# Reading the interface of a nanobody, swap by swap

The target is a DUF1330 domain-containing protein from Alphaproteobacteria.

Target sequence: MVVYVVGQARVNEADGFKKYSETVAGLAEKFGGKLIAAGSSEKKVVIEGEQFADGKVVIFQYPSMEAYQEYVASAKYQEGKAHRINSGSLDVCVIPSVD

Starting nanobody, numbered sequentially along the chain: QVQLQESGGGLVQAGGSLRLSCAASGNTSGLRFAGWYRQAPGKERELVASILPQGFTDYADSVKGRFTISRDNAKNTVYLQMNSLKPEDTAVYYCAAGRGDGPFLDLSDEKAYDYWGQGTQVTVSS

Computed backbone of the complex, before any changes:
């Protein structure tokens, strides 16, 4: 069952997120991940509430929860995460498709 | 270790079209995203268009519907098709490229990009 991964990033220090992005480059594709929506803070339109006011939001599609879990558990992903953990925040949740 | 070379600039009448090219040479493995910036006299350099892995594109509001960014990976070349040109599009246009998966980077932040071209002048006469 296809799942959607919703992430919101807030970057406080660009070098850490840059190194994260370089480390995990192309990795999502190897697990079937596909970028389907992206909203920078300038392009995102906040309709209500405060939780989305200042972050960049992205949505990826993965072929299954298991595929996403394998991606996150991979050594390369964990190496990349170590680069960003002190340079900002990334909030992530996974939701199933309605089909 | 990577060199970006722009071409295709020049003088064009308002309403006309130009196609800019940005060819990458050197160690291009790992370049994942690219962008076109422009700088008009007396103004800050601004992002015009960007292209991400898997073909996602984004545009400045001022050029949306008129400009199209595209990429030919076999030629390591990024293009900017500029249609319906206006005098306010007059600027030096710069190609830029970076490593990694850009969706979490602010592609309007010049520090996100690792390599820059020398720039090509586009002049749109009224």
């Amino acid at each position: 069952m296809v799942v959607y991964v919703v992430g919101q990033a807030r970057v406080n220090e660009a070098d850490g997120f840059k190194k994260y992005s370089e480390t995990v480059a192309g990795l999502a594709e190897k697990f079937g991940g596909k970028l389907i929506a992206a909203g920078s803070s300038e392009k995102k339109v906040v309709i209500e509430g405060e939780q989305f006011a200042d972050g960049k939001v992205v949505i990826f599609q993965y072929p299954s929860m298991e595929a996403y879990q394998e991606y996150v558990a991979s050594a390369k992903y964990q190496e990349g995460k170590a680069h960003r953990i002190n340079s900002g925040s990334l909030d992530v949740c996974v939701i199933p498709s309605v089909d | 270790q990577v060199q970006l070379q722009e071409s295709g600039g020049g003088l064009v009448q308002a309403g006309g079209s130009l196609r800019l090219s940005c060819a990458a040479s050197g160690n291009t493995s790992g370049l994942r995203f690219a962008g076109w910036y422009r700088q008009a006299p007396g103004k800050e350099r601004e992002l015009v268009a960007s292209i991400l892995p898997q073909g996602f594109t984004d545009y400045a509001d001022s050029v949306k519907g008129r400009f199209t960014i595209s990429r030919d990976n076999a030629k390591n070349t990024v293009y900017l098709q500029m249609n319906s040109l206006k005098p306010e599009d007059t600027a030096v246009y710069y190609c830029a490229a970076g490593r990694g998966d850009g969706p979490f980077l602010d592609l309007s932040d010049e520090k996100a990009y690792d390599y820059w071209g020398q720039g090509t002048q586009v002049t749109v006469s009224s």

Nothing here was measured: every structure and every effect on binding is a model's prediction.

## 1. D101G

Q: Binder D101, in CDR3, touches target A25 and hydrogen-bonds to the backbone of S21 and G26. Does D101G favour or disfavour binding?

A: It is predicted to disfavour binding strongly, so the starting design remains the parent, the best so far. The mutant cannot be placed reliably. Glycine probably removes an anchor and loosens the loop.

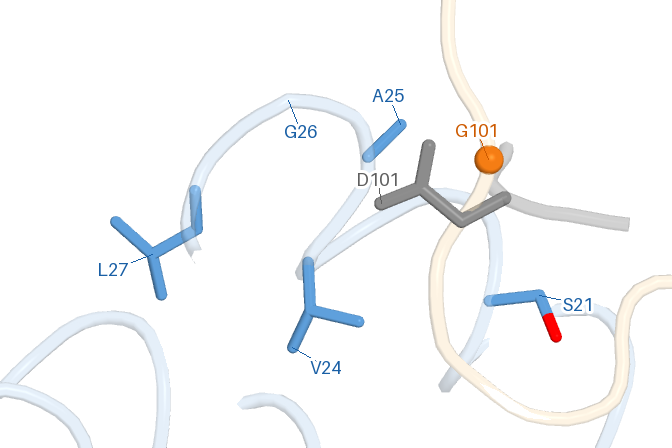
D101G near target S21, A25 and G26, with the old side chain gray, the new one orange and target residues blue. These views use one predicted model apiece and draw its polar contacts as dashes; the text counts only contacts that most of the models share.

## 2. F56H/R99I/D114V

Q: In CDR2, F56 rests against target L35 and I36. In CDR3, R99 touches target E22, and D114 forms a salt bridge with target K18. Is F56H/R99I/D114V a stronger or weaker binder?

A: A much weaker one, by prediction, with no dependable binding geometry. Losing charged partners for the target's helix may matter, but no single swap can be blamed.

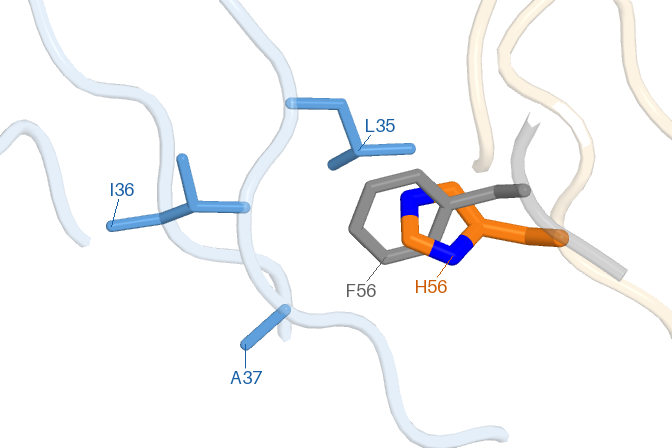
F56H beside target L35, I36 and A37.

## 3. L105P

Q: L105, in CDR3, lies against target K18 and S21, and its backbone hydrogen-bonds to target K56. Briefly, what does L105P do to binding?

A: It is predicted to impair it severely, leaving the complex uncertain. Proline restricts the backbone and lacks an amide hydrogen, which may disrupt the link to K56.

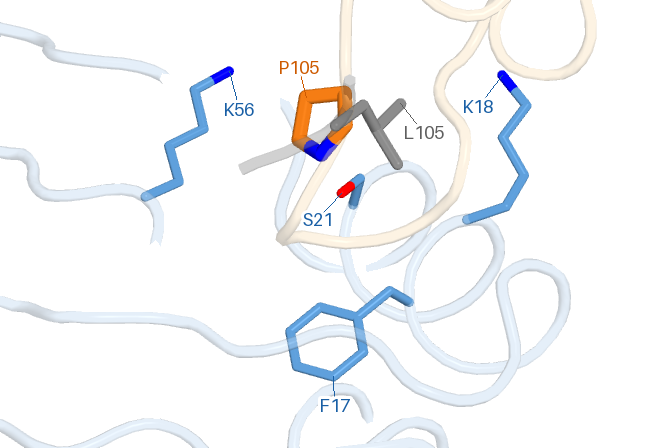
L105P, laid onto the parent's pose, with target F17, K18, S21 and K56.

## 4. F104H

Q: F104, in CDR3, nestles among target A9, V58 and L90. Does F104H hold on as well as the parent?

A: No, it is expected to hold on far less well, and no convincing complex emerges. A polar imidazole is probably a poor match for these hydrophobic residues.

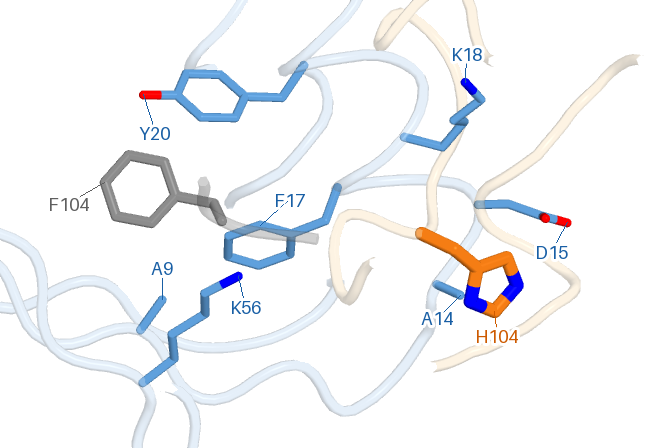
F104H, laid onto the parent's pose, near target A9, F17 and Y20.

## 5. Q54D/R99W/D106T

Q: Q54, in CDR2, touches target K34 and hydrogen-bonds to the L35 backbone. Binder R99 meets target E22, while D106, in CDR3, sits near the like-charged target E42. Would Q54D/R99W/D106T improve our hit?

A: No, it is a large predicted setback, without a trustworthy pose. Any relief of repulsion at 106 is apparently outweighed, though the swaps cannot be separated.

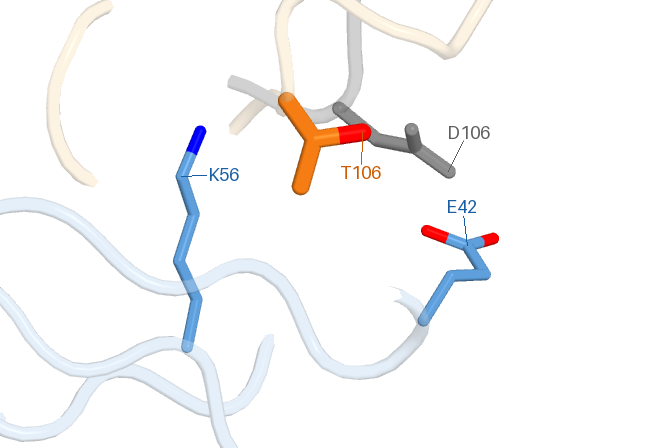
D106T, laid onto the parent's pose, with target E42 and K56.

## 6. G100S

Q: G100, in CDR3, only grazes target S21, E22 and A25. What is the expected effect of G100S?

A: It is expected to diminish binding. Serine makes fuller contact with S21 and E22, but binder D101 loses its backbone-to-backbone hydrogen bond with S21. The loop may need glycine's freedom here.

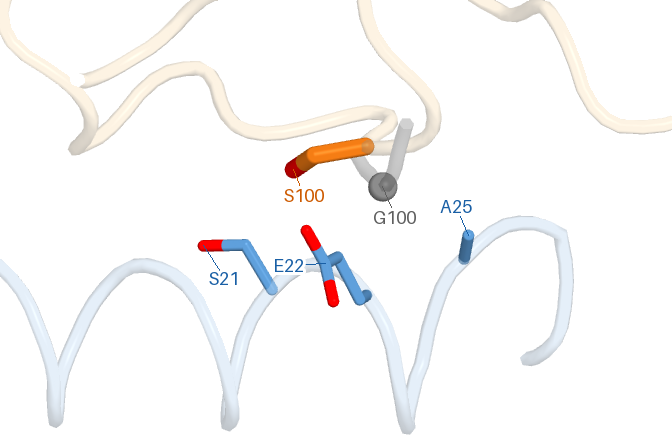
G100S beside target S21, E22 and A25.

## 7. R99V

Q: Binder R99 lies against target E22. Does R99V, on its own, favour or disfavour binding?

A: The prediction is that it disfavours binding. Valine still touches E22, so the likely cost is the positive charge beside that acid.

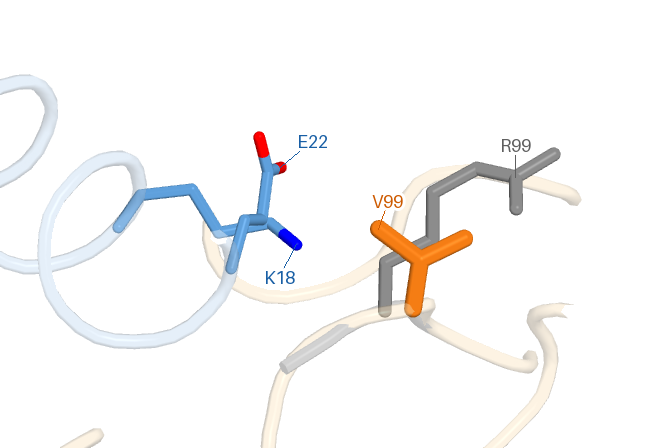
R99V with target K18 and E22.

## 8. L105F

Q: Binder L105 contacts target K18, S21 and K56. Does L105F make a stronger or weaker binder?

A: A weaker one, as modelled. Phenylalanine keeps the same partners and the backbone hydrogen bond, so the contacts do not explain the decline.

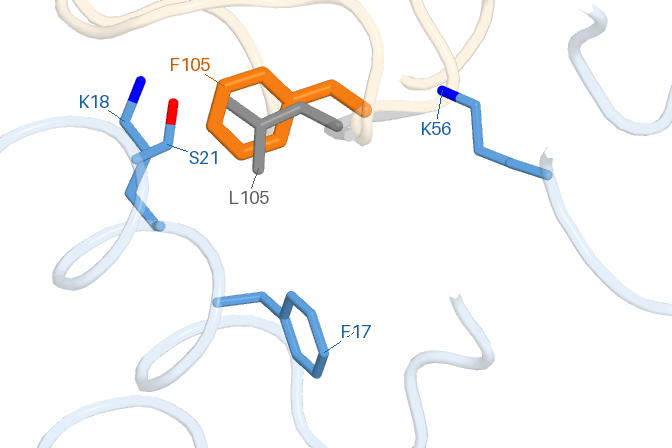
L105F among target F17, K18, S21 and K56.

## 9. R32K

Q: R32, in CDR1, touches target A25 and forms a salt bridge with E29. In brief, how does R32K affect binding?

A: It is predicted to impair it greatly, and the mutant has no reliable placement. The charge is unchanged, so arginine's reach and broad hydrogen-bonding head probably matter.

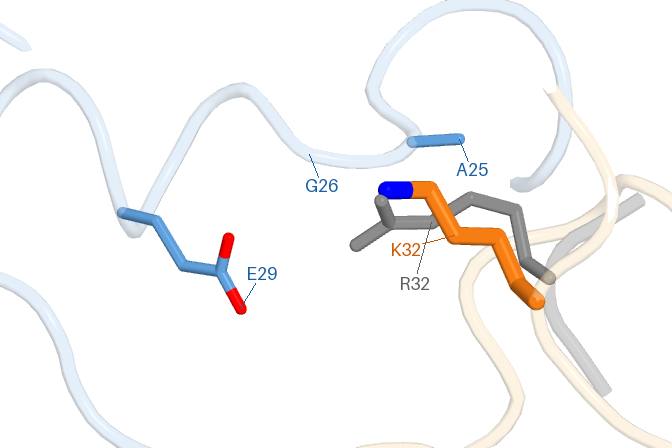
R32K near target A25, G26 and E29.

## 10. P103Y

Q: P103, in CDR3, rests on target L35. Does P103Y hold on as well as before?

A: Yes, and better, by prediction; it becomes the parent. Tyrosine touches target L35 and F60, and its backbone hydrogen-bonds to K56. Binder G102 gains a hydrogen bond to target S21, and binder F104 reaches target G7, although some other contacts with S21 and A25 lapse. The ring plausibly covers the hydrophobic surface more fully.

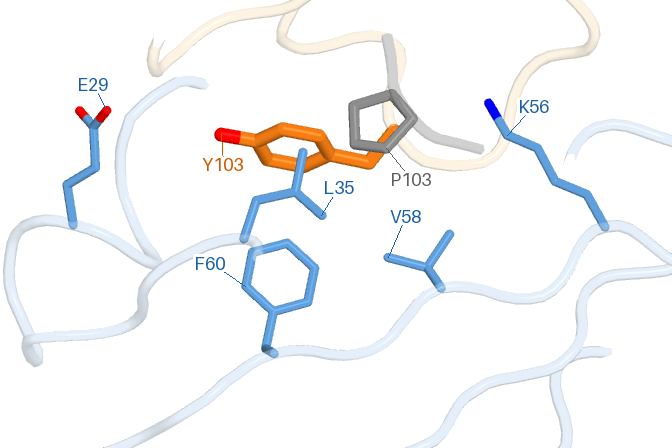
P103Y with target E29, L35, K56 and F60.

## 11. D101Q

Q: Binder D101 now touches target A25 and hydrogen-bonds to S21 and the G26 backbone. Would D101Q be an improvement?

A: No, it is a predicted setback. Glutamine engages S21 and A25 but misses G26, and the salt bridge from binder D61 to target K43 disappears. The short aspartate seems better shaped to reach that backbone.

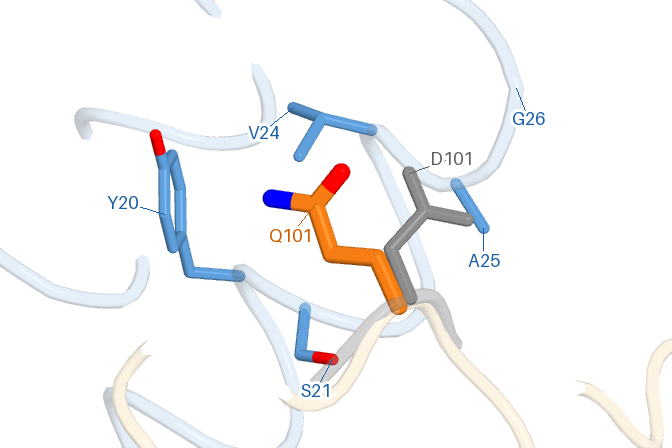
D101Q beside target S21, A25 and G26.

## 12. F56H/A112Y/D114N

Q: Binder F56 touches target L35 and A37. In CDR3, the A112 backbone hydrogen-bonds to target K18, and D114 pairs with K18 while sitting near the like-charged E22. What should we expect from F56H/A112Y/D114N?

A: It is expected to enhance binding, and all three swaps enter the parent. H56 keeps contact with L35, Y112 lies against target A14 and K18, and N114 only brushes K18 and E22. Binder Q54 gains a hydrogen bond to target E29. Added tyrosine contact and reduced repulsion could both help, but this mutant cannot apportion credit.

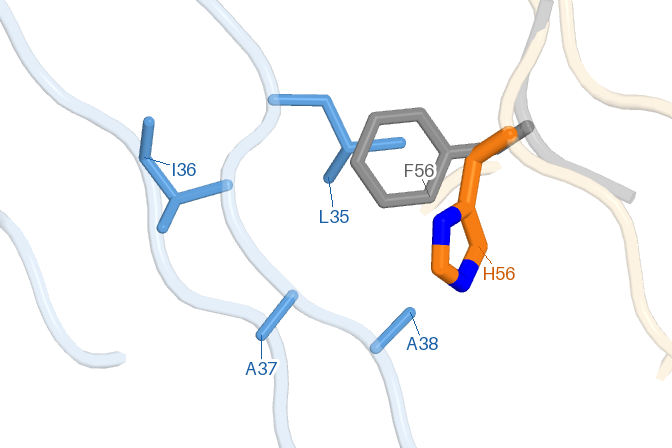
F56H beside target L35, I36, A37 and A38.

## 13. S29D

Q: Binder S29, in CDR1, has no lasting contact with the target. Does S29D favour or disfavour binding?

A: It is predicted to do neither, and the parent stays. Aspartate also makes no lasting contact, which probably explains the indifference.

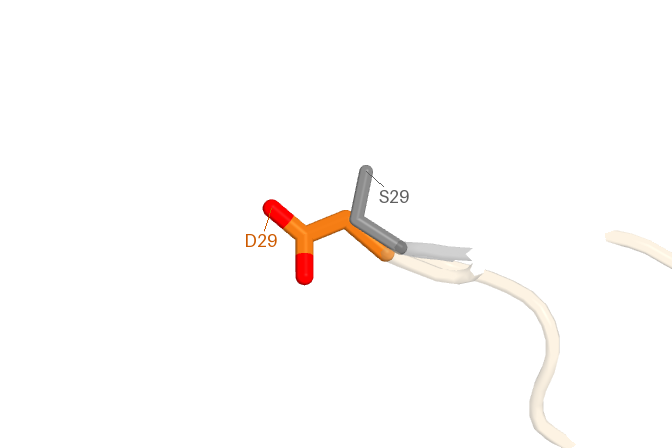
S29D, with no target residue close enough to draw.

## 14. Y103P

Q: Binder Y103 now hydrogen-bonds to target E29 as well as contacting L35, F60 and K56. Is the reversion Y103P stronger or weaker?

A: Much weaker, according to the model. Proline keeps the other partners but loses E29, and binder Q54 loses contact with target E29 and G33. Tyrosine's hydroxyl may help organise this polar cluster.

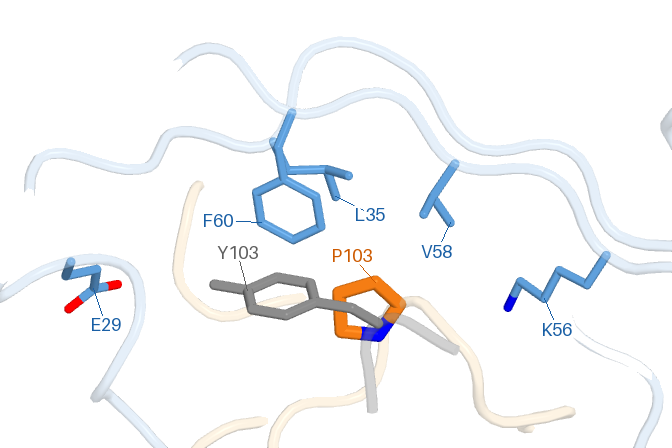
Y103P with target E29, L35, K56 and F60.

## 15. G30S

Q: G30, in CDR1, makes no persistent target contact. In short, what does G30S do to binding?

A: It is predicted to improve it, and becomes the parent. Serine makes no persistent contact either. However, binder R99 gains a salt bridge and N114 a hydrogen bond to target E22, while binder D106 hydrogen-bonds to target S41. The effect seems indirect, perhaps through a steadier CDR1.

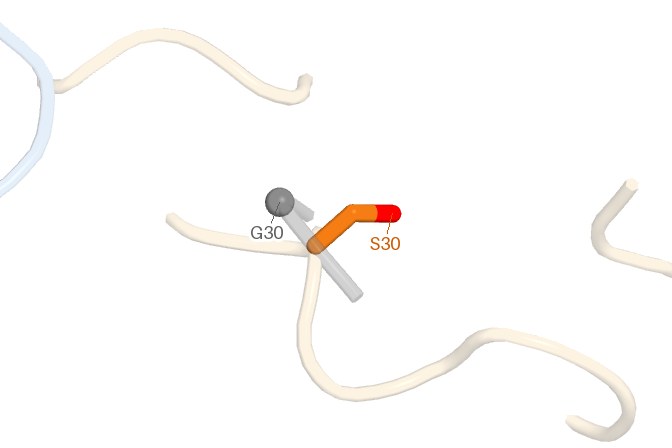
G30S, with no target residue near enough to show.

## 16. Q54E/Y103L/D106L

Q: Binder Q54 hydrogen-bonds to target E29 and the backbone of G33 and L35. Binder Y103 also bonds to E29, and D106 to target S41. Does Q54E/Y103L/D106L hold on as well?

A: No, its predicted hold is far poorer. E54 puts a negative charge beside E29, L103 keeps its hydrophobic contacts but cannot bond to E29, and L106 only skims target S40 and E42. Lost hydrogen bonds and repulsion are likely causes, in unknown shares.

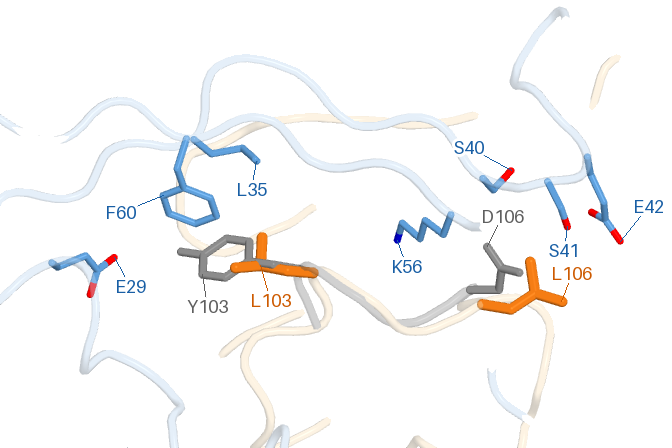
Y103L and D106L with target E29, L35, S41, E42 and F60.

## 17. L52P

Q: L52, in CDR2, makes only glancing contact with target L35. Would L52P improve our hit?

A: No, the model predicts a major setback. Proline has no lasting target contact, binder H56 stops resting on L35, and binder Q54 loses packing against target E29. Proline probably distorts the loop that presents them.

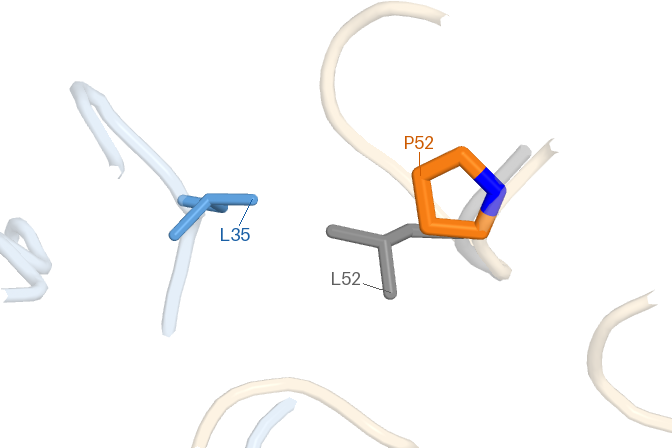
L52P near target L35.

## 18. Y112A

Q: Binder Y112 lies against target A14 and K18. What effect is expected from Y112A?

A: It is expected to diminish binding sharply. Alanine hardly reaches K18, binder K111 loses target A14, and binder D106 loses its bond to target S41. This isolates tyrosine's value in the current parent, probably as a broad surface against the helix.

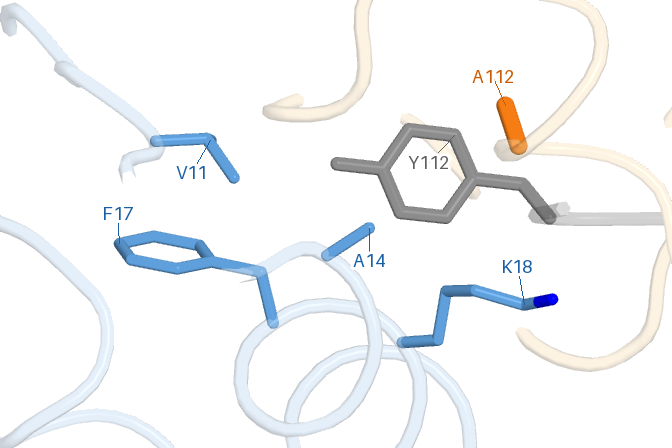
Y112A with target V11, A14, F17 and K18.

## 19. Y59F

Q: Y59, in CDR2, hydrogen-bonds through its backbone to target K43. Does Y59F favour or disfavour binding?

A: Neither, by prediction, so the parent is kept. Phenylalanine makes the same backbone bond, suggesting that the hydroxyl is dispensable.

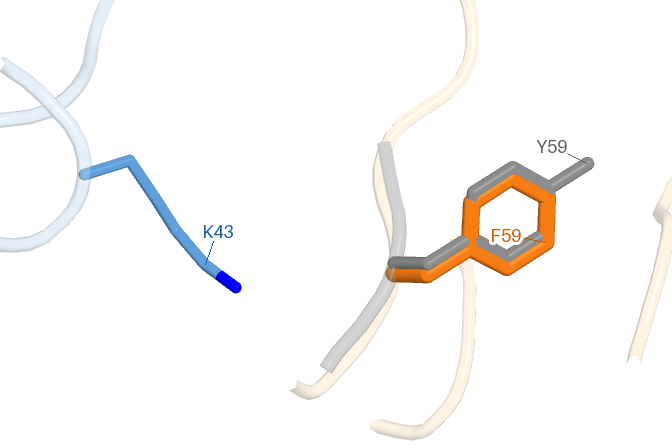
Y59F beside target K43.

## The resulting design

The best design is mutant 15, carrying G30S/F56H/P103Y/A112Y/D114N. It is predicted to bind far better than the start, with a confidently modelled interface.

Final sequence: QVQLQESGGGLVQAGGSLRLSCAASGNTSSLRFAGWYRQAPGKERELVASILPQGHTDYADSVKGRFTISRDNAKNTVYLQMNSLKPEDTAVYYCAAGRGDGYFLDLSDEKYYNYWGQGTQVTVSS

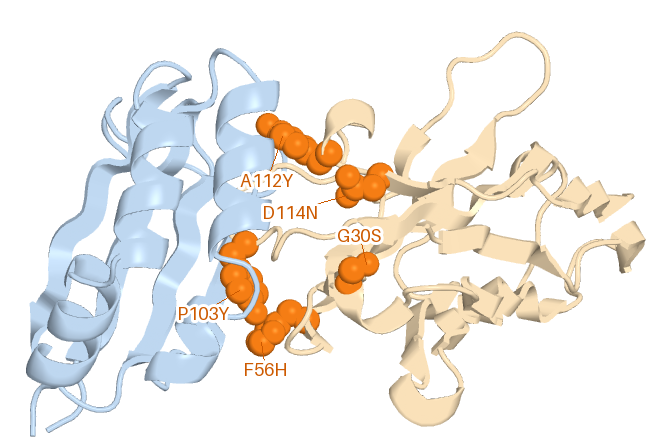
The whole final complex, with the target pale blue, the binder pale orange and side chains that differ from the start as orange spheres.

## What this target wants

The predictions favor a CDR3 with large rings in specific places: F104 against target G7, A9, V58 and L90, Y103 spanning target L35, F60 and E29, and Y112 against target A14 and K18. Between them, leucine suits binder position 105 better than phenylalanine or proline.

They also favor polar partners for the target's helix: binder R32 and neutral Q54 at E29, binder R99 at E22, and the short D101 at the G26 backbone, with flexible G100 beside it. Serine is preferred to glycine at binder position 30, apparently for indirect reasons.

The predictions argue against proline at binder positions 52, 103 and 105, histidine at 104, lysine at 32, and trimming 101 or 112. An acid at 54 is suspect, although it appears only in combined swaps. Binder positions 29 and 59 tolerate the swaps tried, with no predicted gain.